Biochemist: Which surface does this minibinder cover on its target, a HicB family antitoxin of a type II toxin-antitoxin system from Hyphomicrobiales?

The target is: MSDWTYGIAIGREGLDYVVSVRDLPEVVTSGSNLQEALDLAADAIEVAVAGRMDDDMALPRPSPLQEGEHAILLSAPIAAKASVYSAWKTAGLTKTELARRLNRNEAEIRRLLNPRHGTKLDQLDEAARALGGRLSVTFEEQ

The starting binder is: MSEKERKRRILELLEEELEELEEAAEELEREELSEIEVEVKHPGLRVFVQPGGRMRVIFDGIPFVVVMKLRRR

Co-folded model of the target and the binder:
């Protein structure tokens, strides 16, 4: 099971399909039909996760799905970034300390932790290992 | 005000500013900017438009992430 699967609830308010994301209370969106609401929710979740990383905020793993929720998985690039970022926040290290562990400079760490910078997967995995973990990849058939 | 009521209020207020939001989205794309703050009527609301119908919103000092379908090209 992916660690970055967010549960969302869809409610009706008049003609609107209103989205609630328990683990990302900052998300506000709604759609005119179910599929539009789900599409907008996926986009909003990506933006909210990236925003937390930009603002140096805690990024806990999503709670287990509750009955009746829709599951929305982060895209693989953001999920990999979120995994490393979350481990880094938990470790309590400065960026300088992480750079030292990886034999990198601080600018490289800023890019690695930047949700919008394309970082190679092997570099993210190296960082995960330096933080006491590892990245795993699962292919789920639909 | 409950969290649900606050979120509903934010969407209502943004809908009242839809033309300004659409104009900002067009300007943002045309000028290749990452964000534009939009002047809105409600004094407790600050809105920062980003590409793709995405917005940072501060409502009474509390930050939110809003995604809306903007109709402009």
């Amino acid at each position: 099971m992916s660690d970055w699967t967010y549960g969302i609830a869809i409610g009706r308010e008049g003609l609107d399909y209103v989205v609630s994301v328990r683990d990302l209370p900052e998300v506000v969106t709604s759609g005119s039909n179910l599929q539009e609401a789900l599409d907008l929710a996926a986009d909003a979740i990506e933006v909210a996760v990236a925003g937390r990383m930009d603002d140096d905020m805690a990024l806990p793993r999503p709670s287990p799905l509750q009955e009746g929720e829709h599951a929305i998985l982060l895209s693989a690039p953001i999920a990999a970034k979120a995994s490393v970022y979350s481990a880094w926040k938990t470790a309590g290290l400065t960026k300088t300390e992480l750079a030292r562990r990886l034999n990198r400079n601080e600018a490289e760490i800023r890019r690695l932790l930047n949700p919008r910078h394309g970082t190679k997967l092997d570099q993210l995995d190296e960082a995960a290992r330096a933080l006491g973990g590892r990245l795993s990849v699962t292919f789920e058939e639909q | 005000m409950s969290e649900k009521e606050r979120k509903r209020r934010i969407l209502e207020l943004l809908e009242e500013e839809l033309e300004e939001l659409e104009e900002a989205a067009e300007e943002l794309e045309r000028e290749e900017l990452s964000e534009i703050e939009v002047e809105v009527k409600h004094p407790g609301l600050r809105v920062f438009v980003q590409p793709g119908g995405r917005m940072r919103v501060i409502f009474d000092g509390i930050p939110f992430v809003v995604v809306m379908k903007l109709r402009r090209r």

Structural biologist: It covers the target's loop from P25 to S30, a helical face from E36 to A48, and the strand surface around E13. The binder's third strand pairs with that loop, while its first helix and second strand add side chains. Every structure and binding effect we discuss is computed rather than measured.

Biochemist: What does the replacement K4R do in the binder's first helix?

Structural biologist: The mutant comes out about level in the prediction. Lysine and arginine are both positive, and each forms a salt bridge with target E13. The starting design remains the current lead.

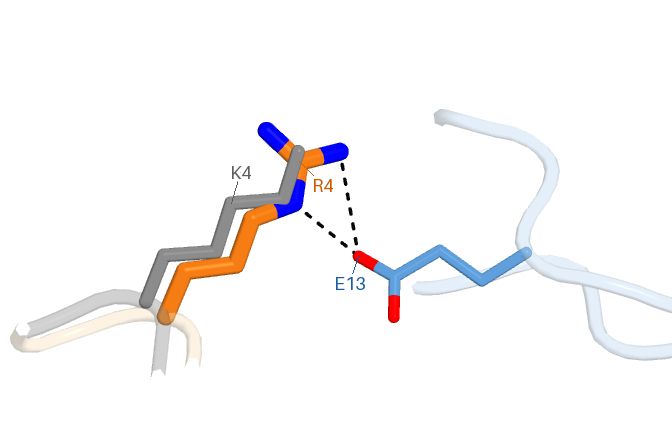
K4R beside target E13, with the old side chain in gray, the new one in orange and the target in blue. In every panel, a dashed line is a polar contact in that particular model; a bond that most other predictions lack is treated as absent in the text.

Biochemist: And R8K, a turn along that helix?

Structural biologist: It is about as likely to bind, by the model, and is not kept. Arginine's salt bridge with target E13 dwindles to a glancing contact with the shorter lysine, at no evident cost here.

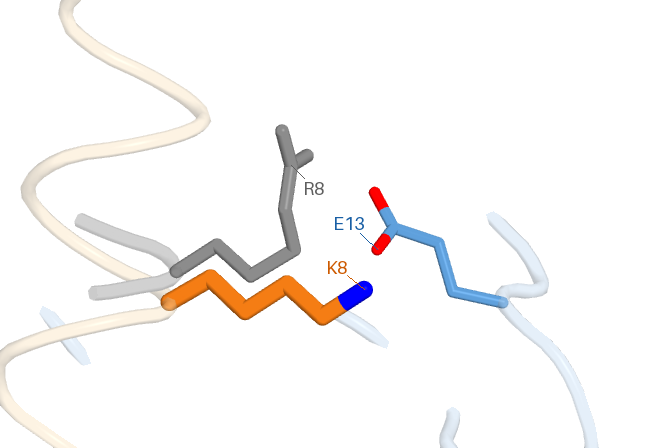
R8K with target E13.

Biochemist: What about F64Y, in the third strand?

Structural biologist: That is a better predicted binder and becomes the current lead. Both rings rest against target E26 and V28. Tyrosine's hydroxyl may suit the partly polar surroundings, but no new contact explains the gain.

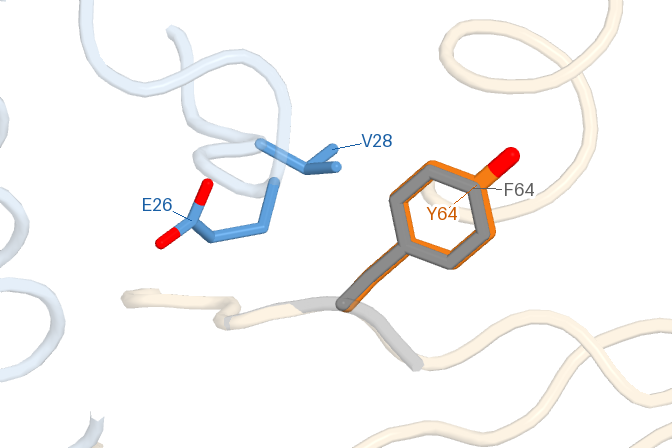
F64Y with target E26 and V28.

Biochemist: With Y64 in place, how does R54N fare in the second strand?

Structural biologist: It comes out behind in the prediction. Asparagine still touches target V47, but it is short and neutral, and arginine's salt bridge with target D43 disappears. That loss probably accounts for the drop.

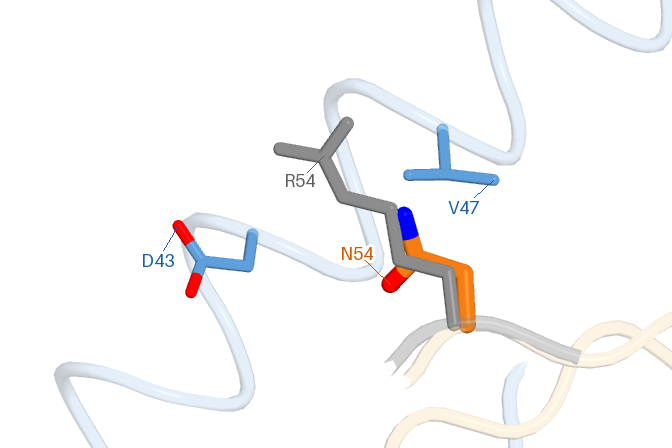
R54N with target D43 and V47.

Biochemist: Suppose K7M in the first helix comes with Y64K and V66W in the third strand.

Structural biologist: The mutant is far less likely to bind, by the model, and cannot be placed reliably on the target. In the current lead, all three residues touch target V28, and K7 also hydrogen-bonds to the backbone of target P25 and V27. Disturbing that cluster is a plausible cause, though no single replacement can be blamed.

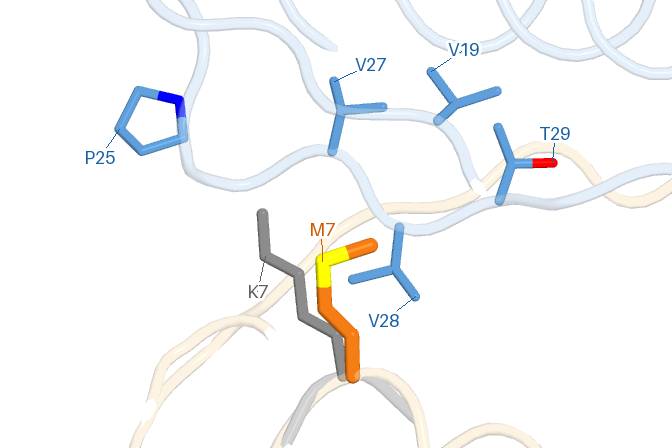
K7M, with the mutant laid onto the earlier design's pose, near target P25, V27 and V28.

Biochemist: What happens with V65I, also in the third strand?

Structural biologist: It is a far poorer predicted binder. Isoleucine keeps the backbone hydrogen bonds with target E26 and V28 and still meets target V47 and A48, but stops packing against E26. Elsewhere, binder K4 loses its bridge to target E13, binder V67 leaves target D43, and binder E15 ends up near the like-charged target D16. The extra carbon may nudge the binder out of a snug fit.

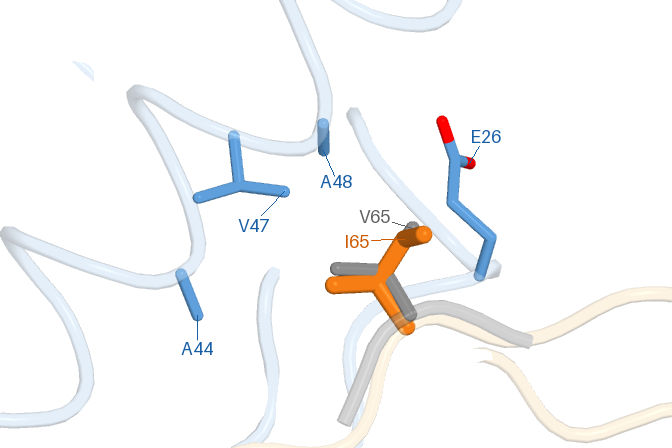
V65I among target E26, A44, V47 and A48.

Biochemist: How does R8K behave now that the binder carries Y64?

Structural biologist: Here it falls behind in the prediction. Arginine bridges to target E13, whereas lysine finds no lasting contact. Arginine's reach may help, but the contacts do not explain why losing the bridge costs more in this background.

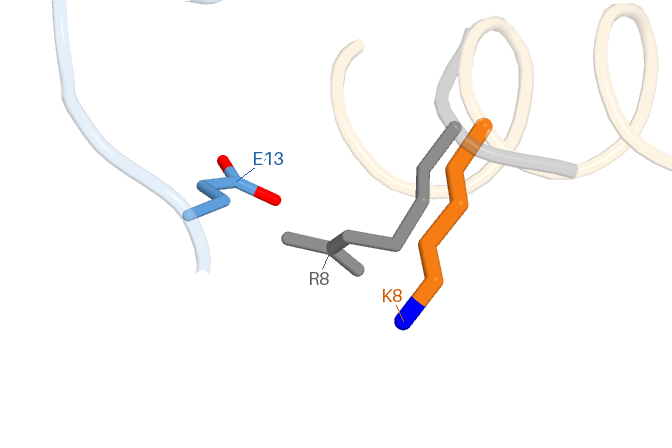
R8K beside target E13.

Biochemist: What does K7E do?

Structural biologist: It makes binding far less likely, by the model, and no dependable pose emerges. Lysine donates hydrogen bonds to the backbone of target P25 and V27 while lying against V28. Glutamate's side chain cannot donate those bonds, and its charge is probably unwelcome on this acidic surface.

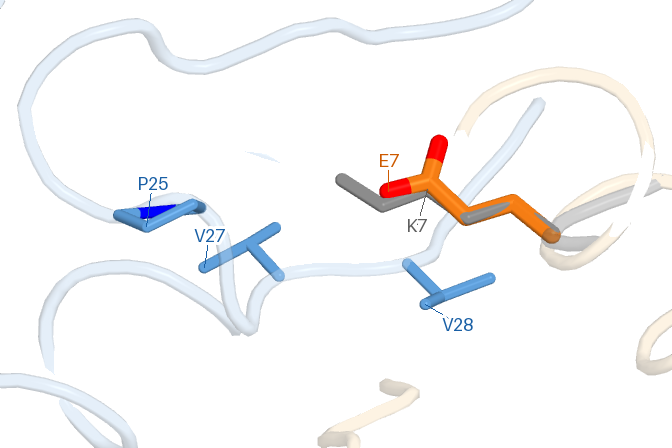
K7E, with the mutant laid onto the earlier design's pose, beside target P25, V27 and V28.

Biochemist: And L11Q, farther along the first helix?

Structural biologist: That gives a poorer predicted binder. Glutamine keeps leucine's contact with target V28 and even adds a hydrogen bond to target S30. The bond apparently does not repay the loss of a hydrophobic partner for the valine.

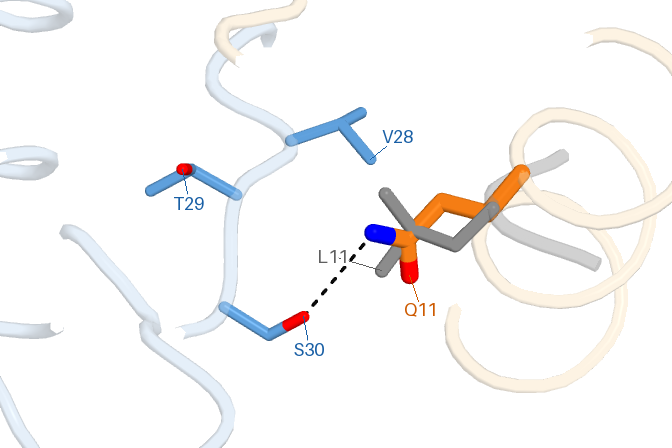
L11Q with target V28, T29 and S30.

Biochemist: What if L11F and V66L are combined with K69Q, in a binder loop?

Structural biologist: The combination comes out far behind in the prediction. Both larger hydrophobic residues still meet target V28. Q69 trades lysine's salt bridge with target E36 for a backbone hydrogen bond to target T29 and packing against target L40, D43 and A44. The pose shifts, and binder R54 bridges to target D55 instead of D43, while binder K4 and K7 lose their bonds to target E13 and V27, respectively. Added bulk, lost charge or both could be responsible.

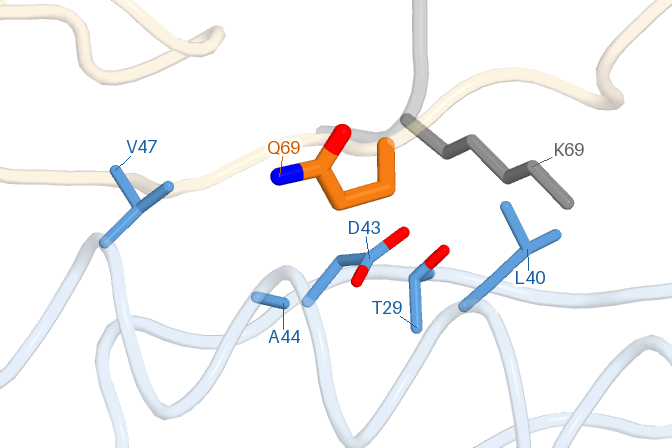
K69Q, with the old binder laid onto the new pose, near target T29, L40, D43 and A44.

Biochemist: How about K4R, L11M and V65L together?

Structural biologist: This mutant is less likely to bind, by the model, and sits in a different pose. M11 still touches target V28, but position 4 loses its bridge to target E13. L65 lies against target E26 and M57, without valine's backbone pairing or its contacts with the target helix. Leucine may fit that site badly, though its effect is not isolated.

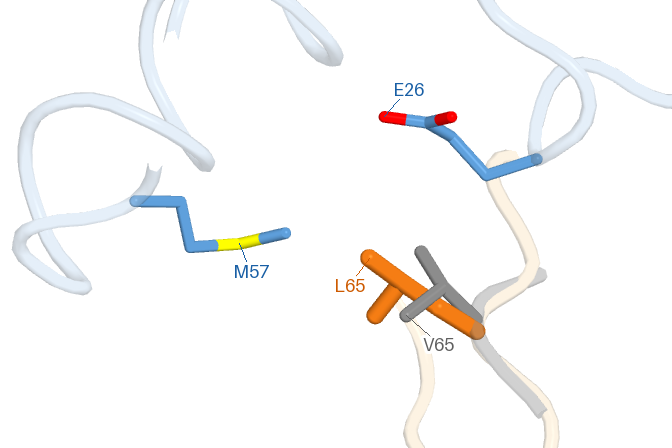
V65L, with the old binder laid onto the new pose, beside target E26 and M57.

Biochemist: And L11Y with R54A and K69E?

Structural biologist: Together they make a poorer predicted binder. Y11 touches target T29 instead of V28. A54 keeps target V47 but loses the bridge to D43, and E69 puts a negative charge near target E36, lysine's former partner. Each change could contribute.

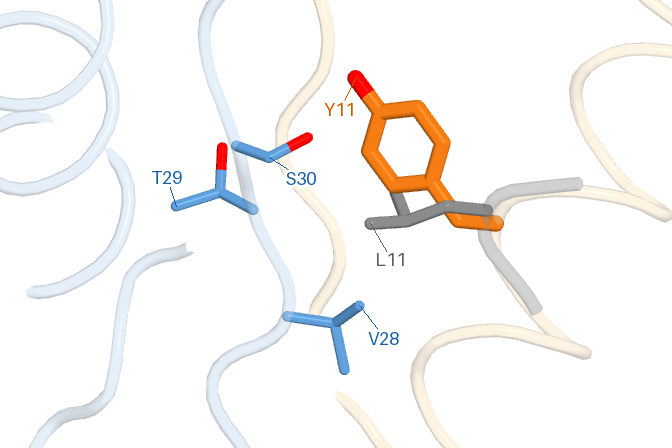
L11Y with target V28, T29 and S30.

Biochemist: What comes of V66T?

Structural biologist: It comes out far ahead in the prediction and joins Y64 in the current lead. Threonine has nearly valine's shape and still nestles against target V28, while its hydroxyl hydrogen-bonds to that residue's backbone, which plausibly explains the gain. Binder L11 also picks up target T29, although binder K4 loses its bridge to target E13 and binder V67 its backbone bond with target V28.

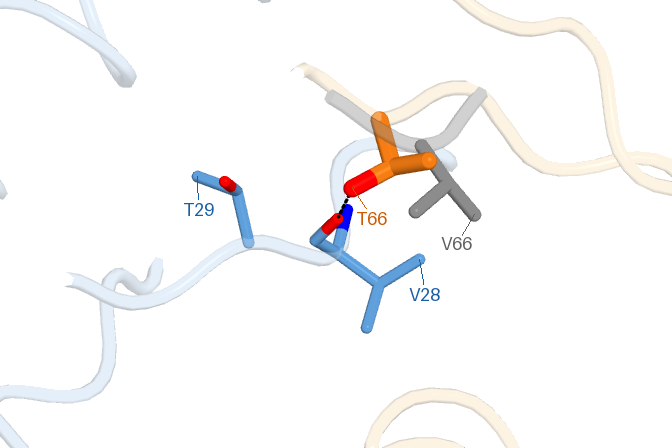
V66T with target V28 and T29.

Biochemist: From there, what does R54E do?

Structural biologist: It yields a far poorer predicted binder. Contact with target V47 survives, but glutamate cannot form a salt bridge with target D43 and may be repelled by it. Binder T66 also stops packing against target V28. Gained contacts, binder I10 with target V28 and binder K69 with target E36, evidently do not compensate.

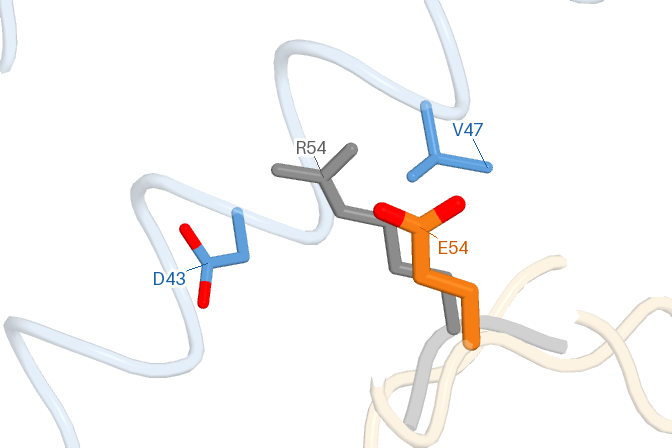
R54E with target D43 and V47.

Biochemist: And K4H?

Structural biologist: Predicted binding is essentially unchanged, so K4 stays. In the current lead the lysine only grazes target E13, and histidine has no consistent partner, so there seems little to lose.

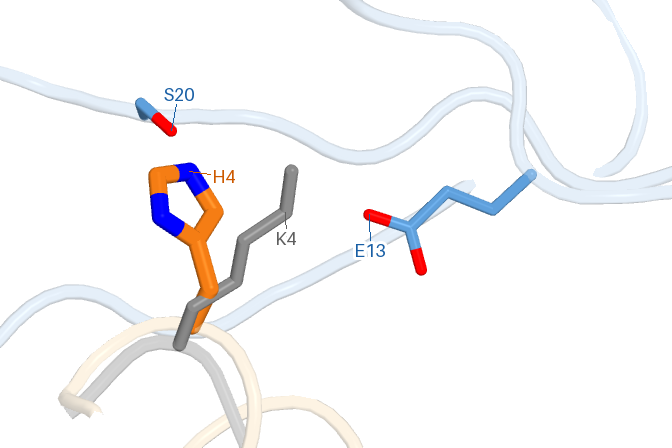
K4H with target E13 and S20.

Biochemist: How does R54Y compare with the current lead?

Structural biologist: It lands far behind in the prediction. The ring lies against target D43 and V47, but the salt bridge is gone. Target V28 again gains binder I10 and loses its packing with binder T66. Merely covering the target's aspartate seems no substitute for bonding to it.

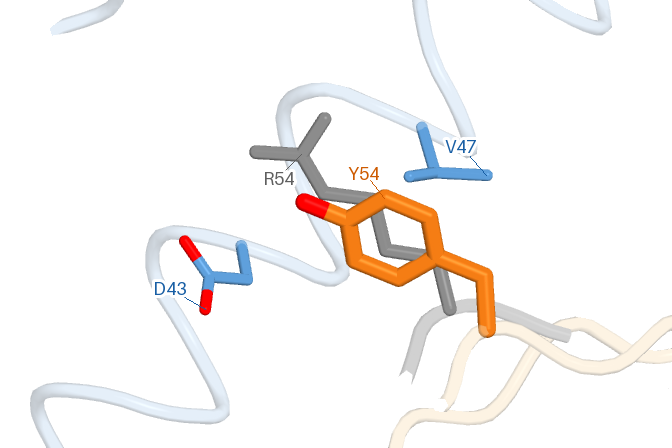
R54Y with target D43 and V47.

Biochemist: What about K4G, L11F and V65L?

Structural biologist: By the model, that mutant is far less likely to bind. It docks differently, with G4 making no stable contact and F11 keeping target V28 but not T29. L65 gives up valine's backbone pairing and packing, and touches only target M57. Both mutants carrying L65 change pose, which casts suspicion on it, though glycine could also loosen the binder's helix.

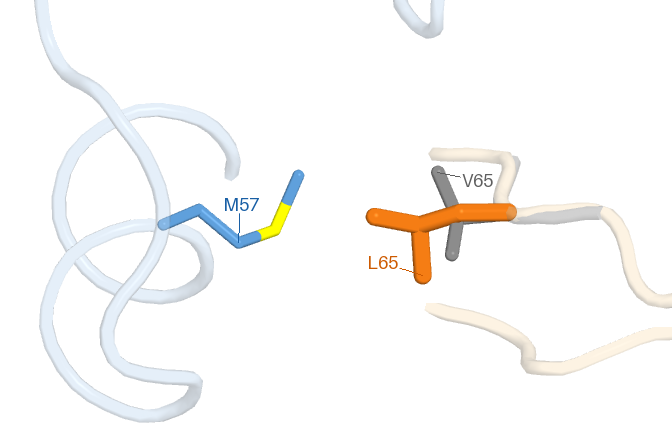
V65L, with the old binder laid onto the new pose, beside target M57.

Biochemist: Suppose E15R, in the first helix, comes with R54H and T66V.

Structural biologist: The mutant is a better predicted binder, and all three replacements enter the current lead. Where E15 has no regular partner, R15 forms a salt bridge with target D16 and a hydrogen bond to target S30. H54 exchanges arginine's bridge to target D43 for a hydrogen bond, and packs against both D43 and V47. V66 touches target V28 without threonine's hydrogen bond.

Binder V67 regains its backbone bond with target V28, and binder K69 bridges to target E36, while some packing by binder L11 and V67 is lost. The charge reversal near target D16 is an attractive explanation, but no mutant isolates it.

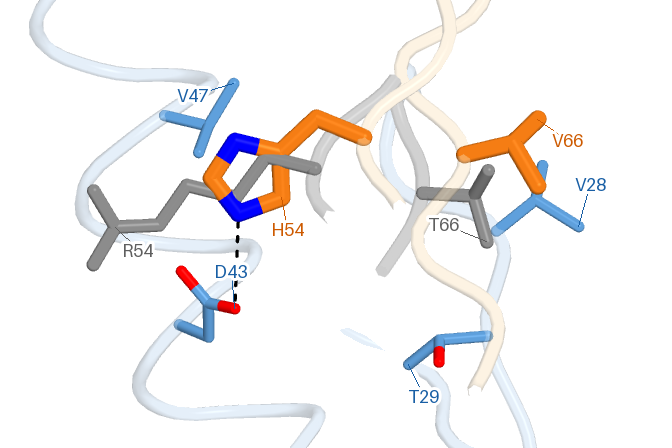
R54H and T66V with target V28, T29, D43 and V47.

Biochemist: What happens with R8Y and H54Y plus V67Y in the third strand?

Structural biologist: They come out far behind in the prediction. Y8 lies against target E13, D16 and V18 without arginine's salt bridge, and Y54 keeps target V47 but loses D43. Y67 retains its backbone bonds while moving from target A44 to L40. Binder V65 also loses target A48, and binder K69 its bridge to target E36. Lost polar bonds and added bulk may both matter.

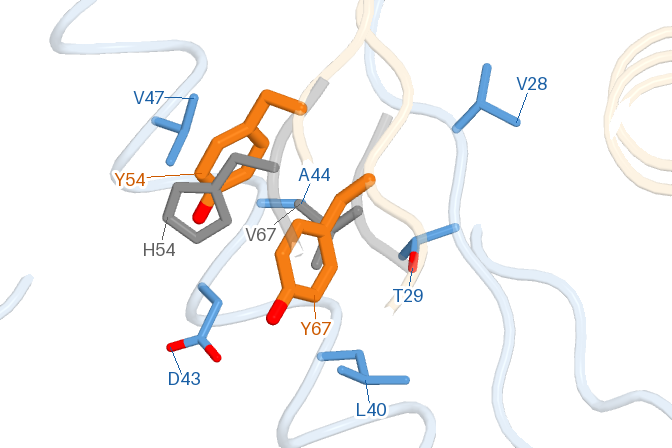
V67Y and H54Y with target V28, T29, L40, D43, A44 and V47.

Biochemist: Which design ranks highest overall?

Structural biologist: The one carrying E15R, R54H and F64Y. It is a far better predicted binder than the start, with a confidently modelled interface.

Its sequence is: MSEKERKRRILELLREELEELEEAAEELEREELSEIEVEVKHPGLRVFVQPGGHMRVIFDGIPYVVVMKLRRR

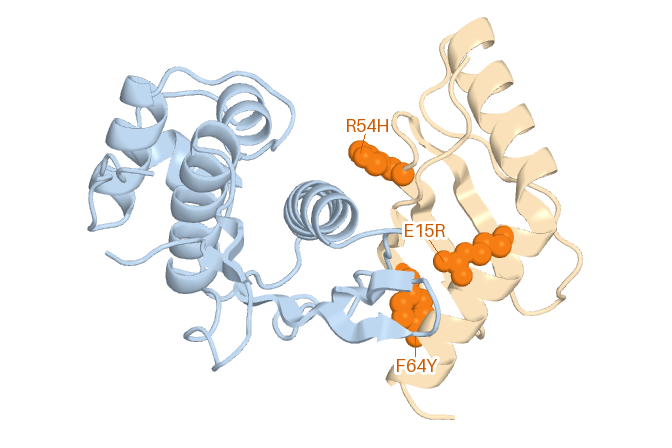
The whole final complex, with the target in pale blue, the binder in pale orange and side chains that differ from the start as orange spheres.

Biochemist: So what does this target want from a binder?

Structural biologist: The predictions favor a strand paired with the target's loop and carrying small, beta-branched side chains: valine at binder positions 65 and 67, and threonine or valine at 66. Threonine comes out far ahead in the direct comparison, but is untested alongside R15 and H54. Around target V28, they favor binder Y64, a hydrophobic L11, and K7 bonding to the loop's backbone.

Around that center, they favor partners for the target's acidic residues: binder R8 for target E13, R15 for target D16, K69 for target E36, and arginine or histidine at 54 for target D43. The support for R15, H54 and K69 comes only from combined replacements. Binder position 4 appears tolerant. The predictions argue against enlarging V65, putting an acidic residue at 7 or 54, and giving up a polar bond to target D43 for packing alone.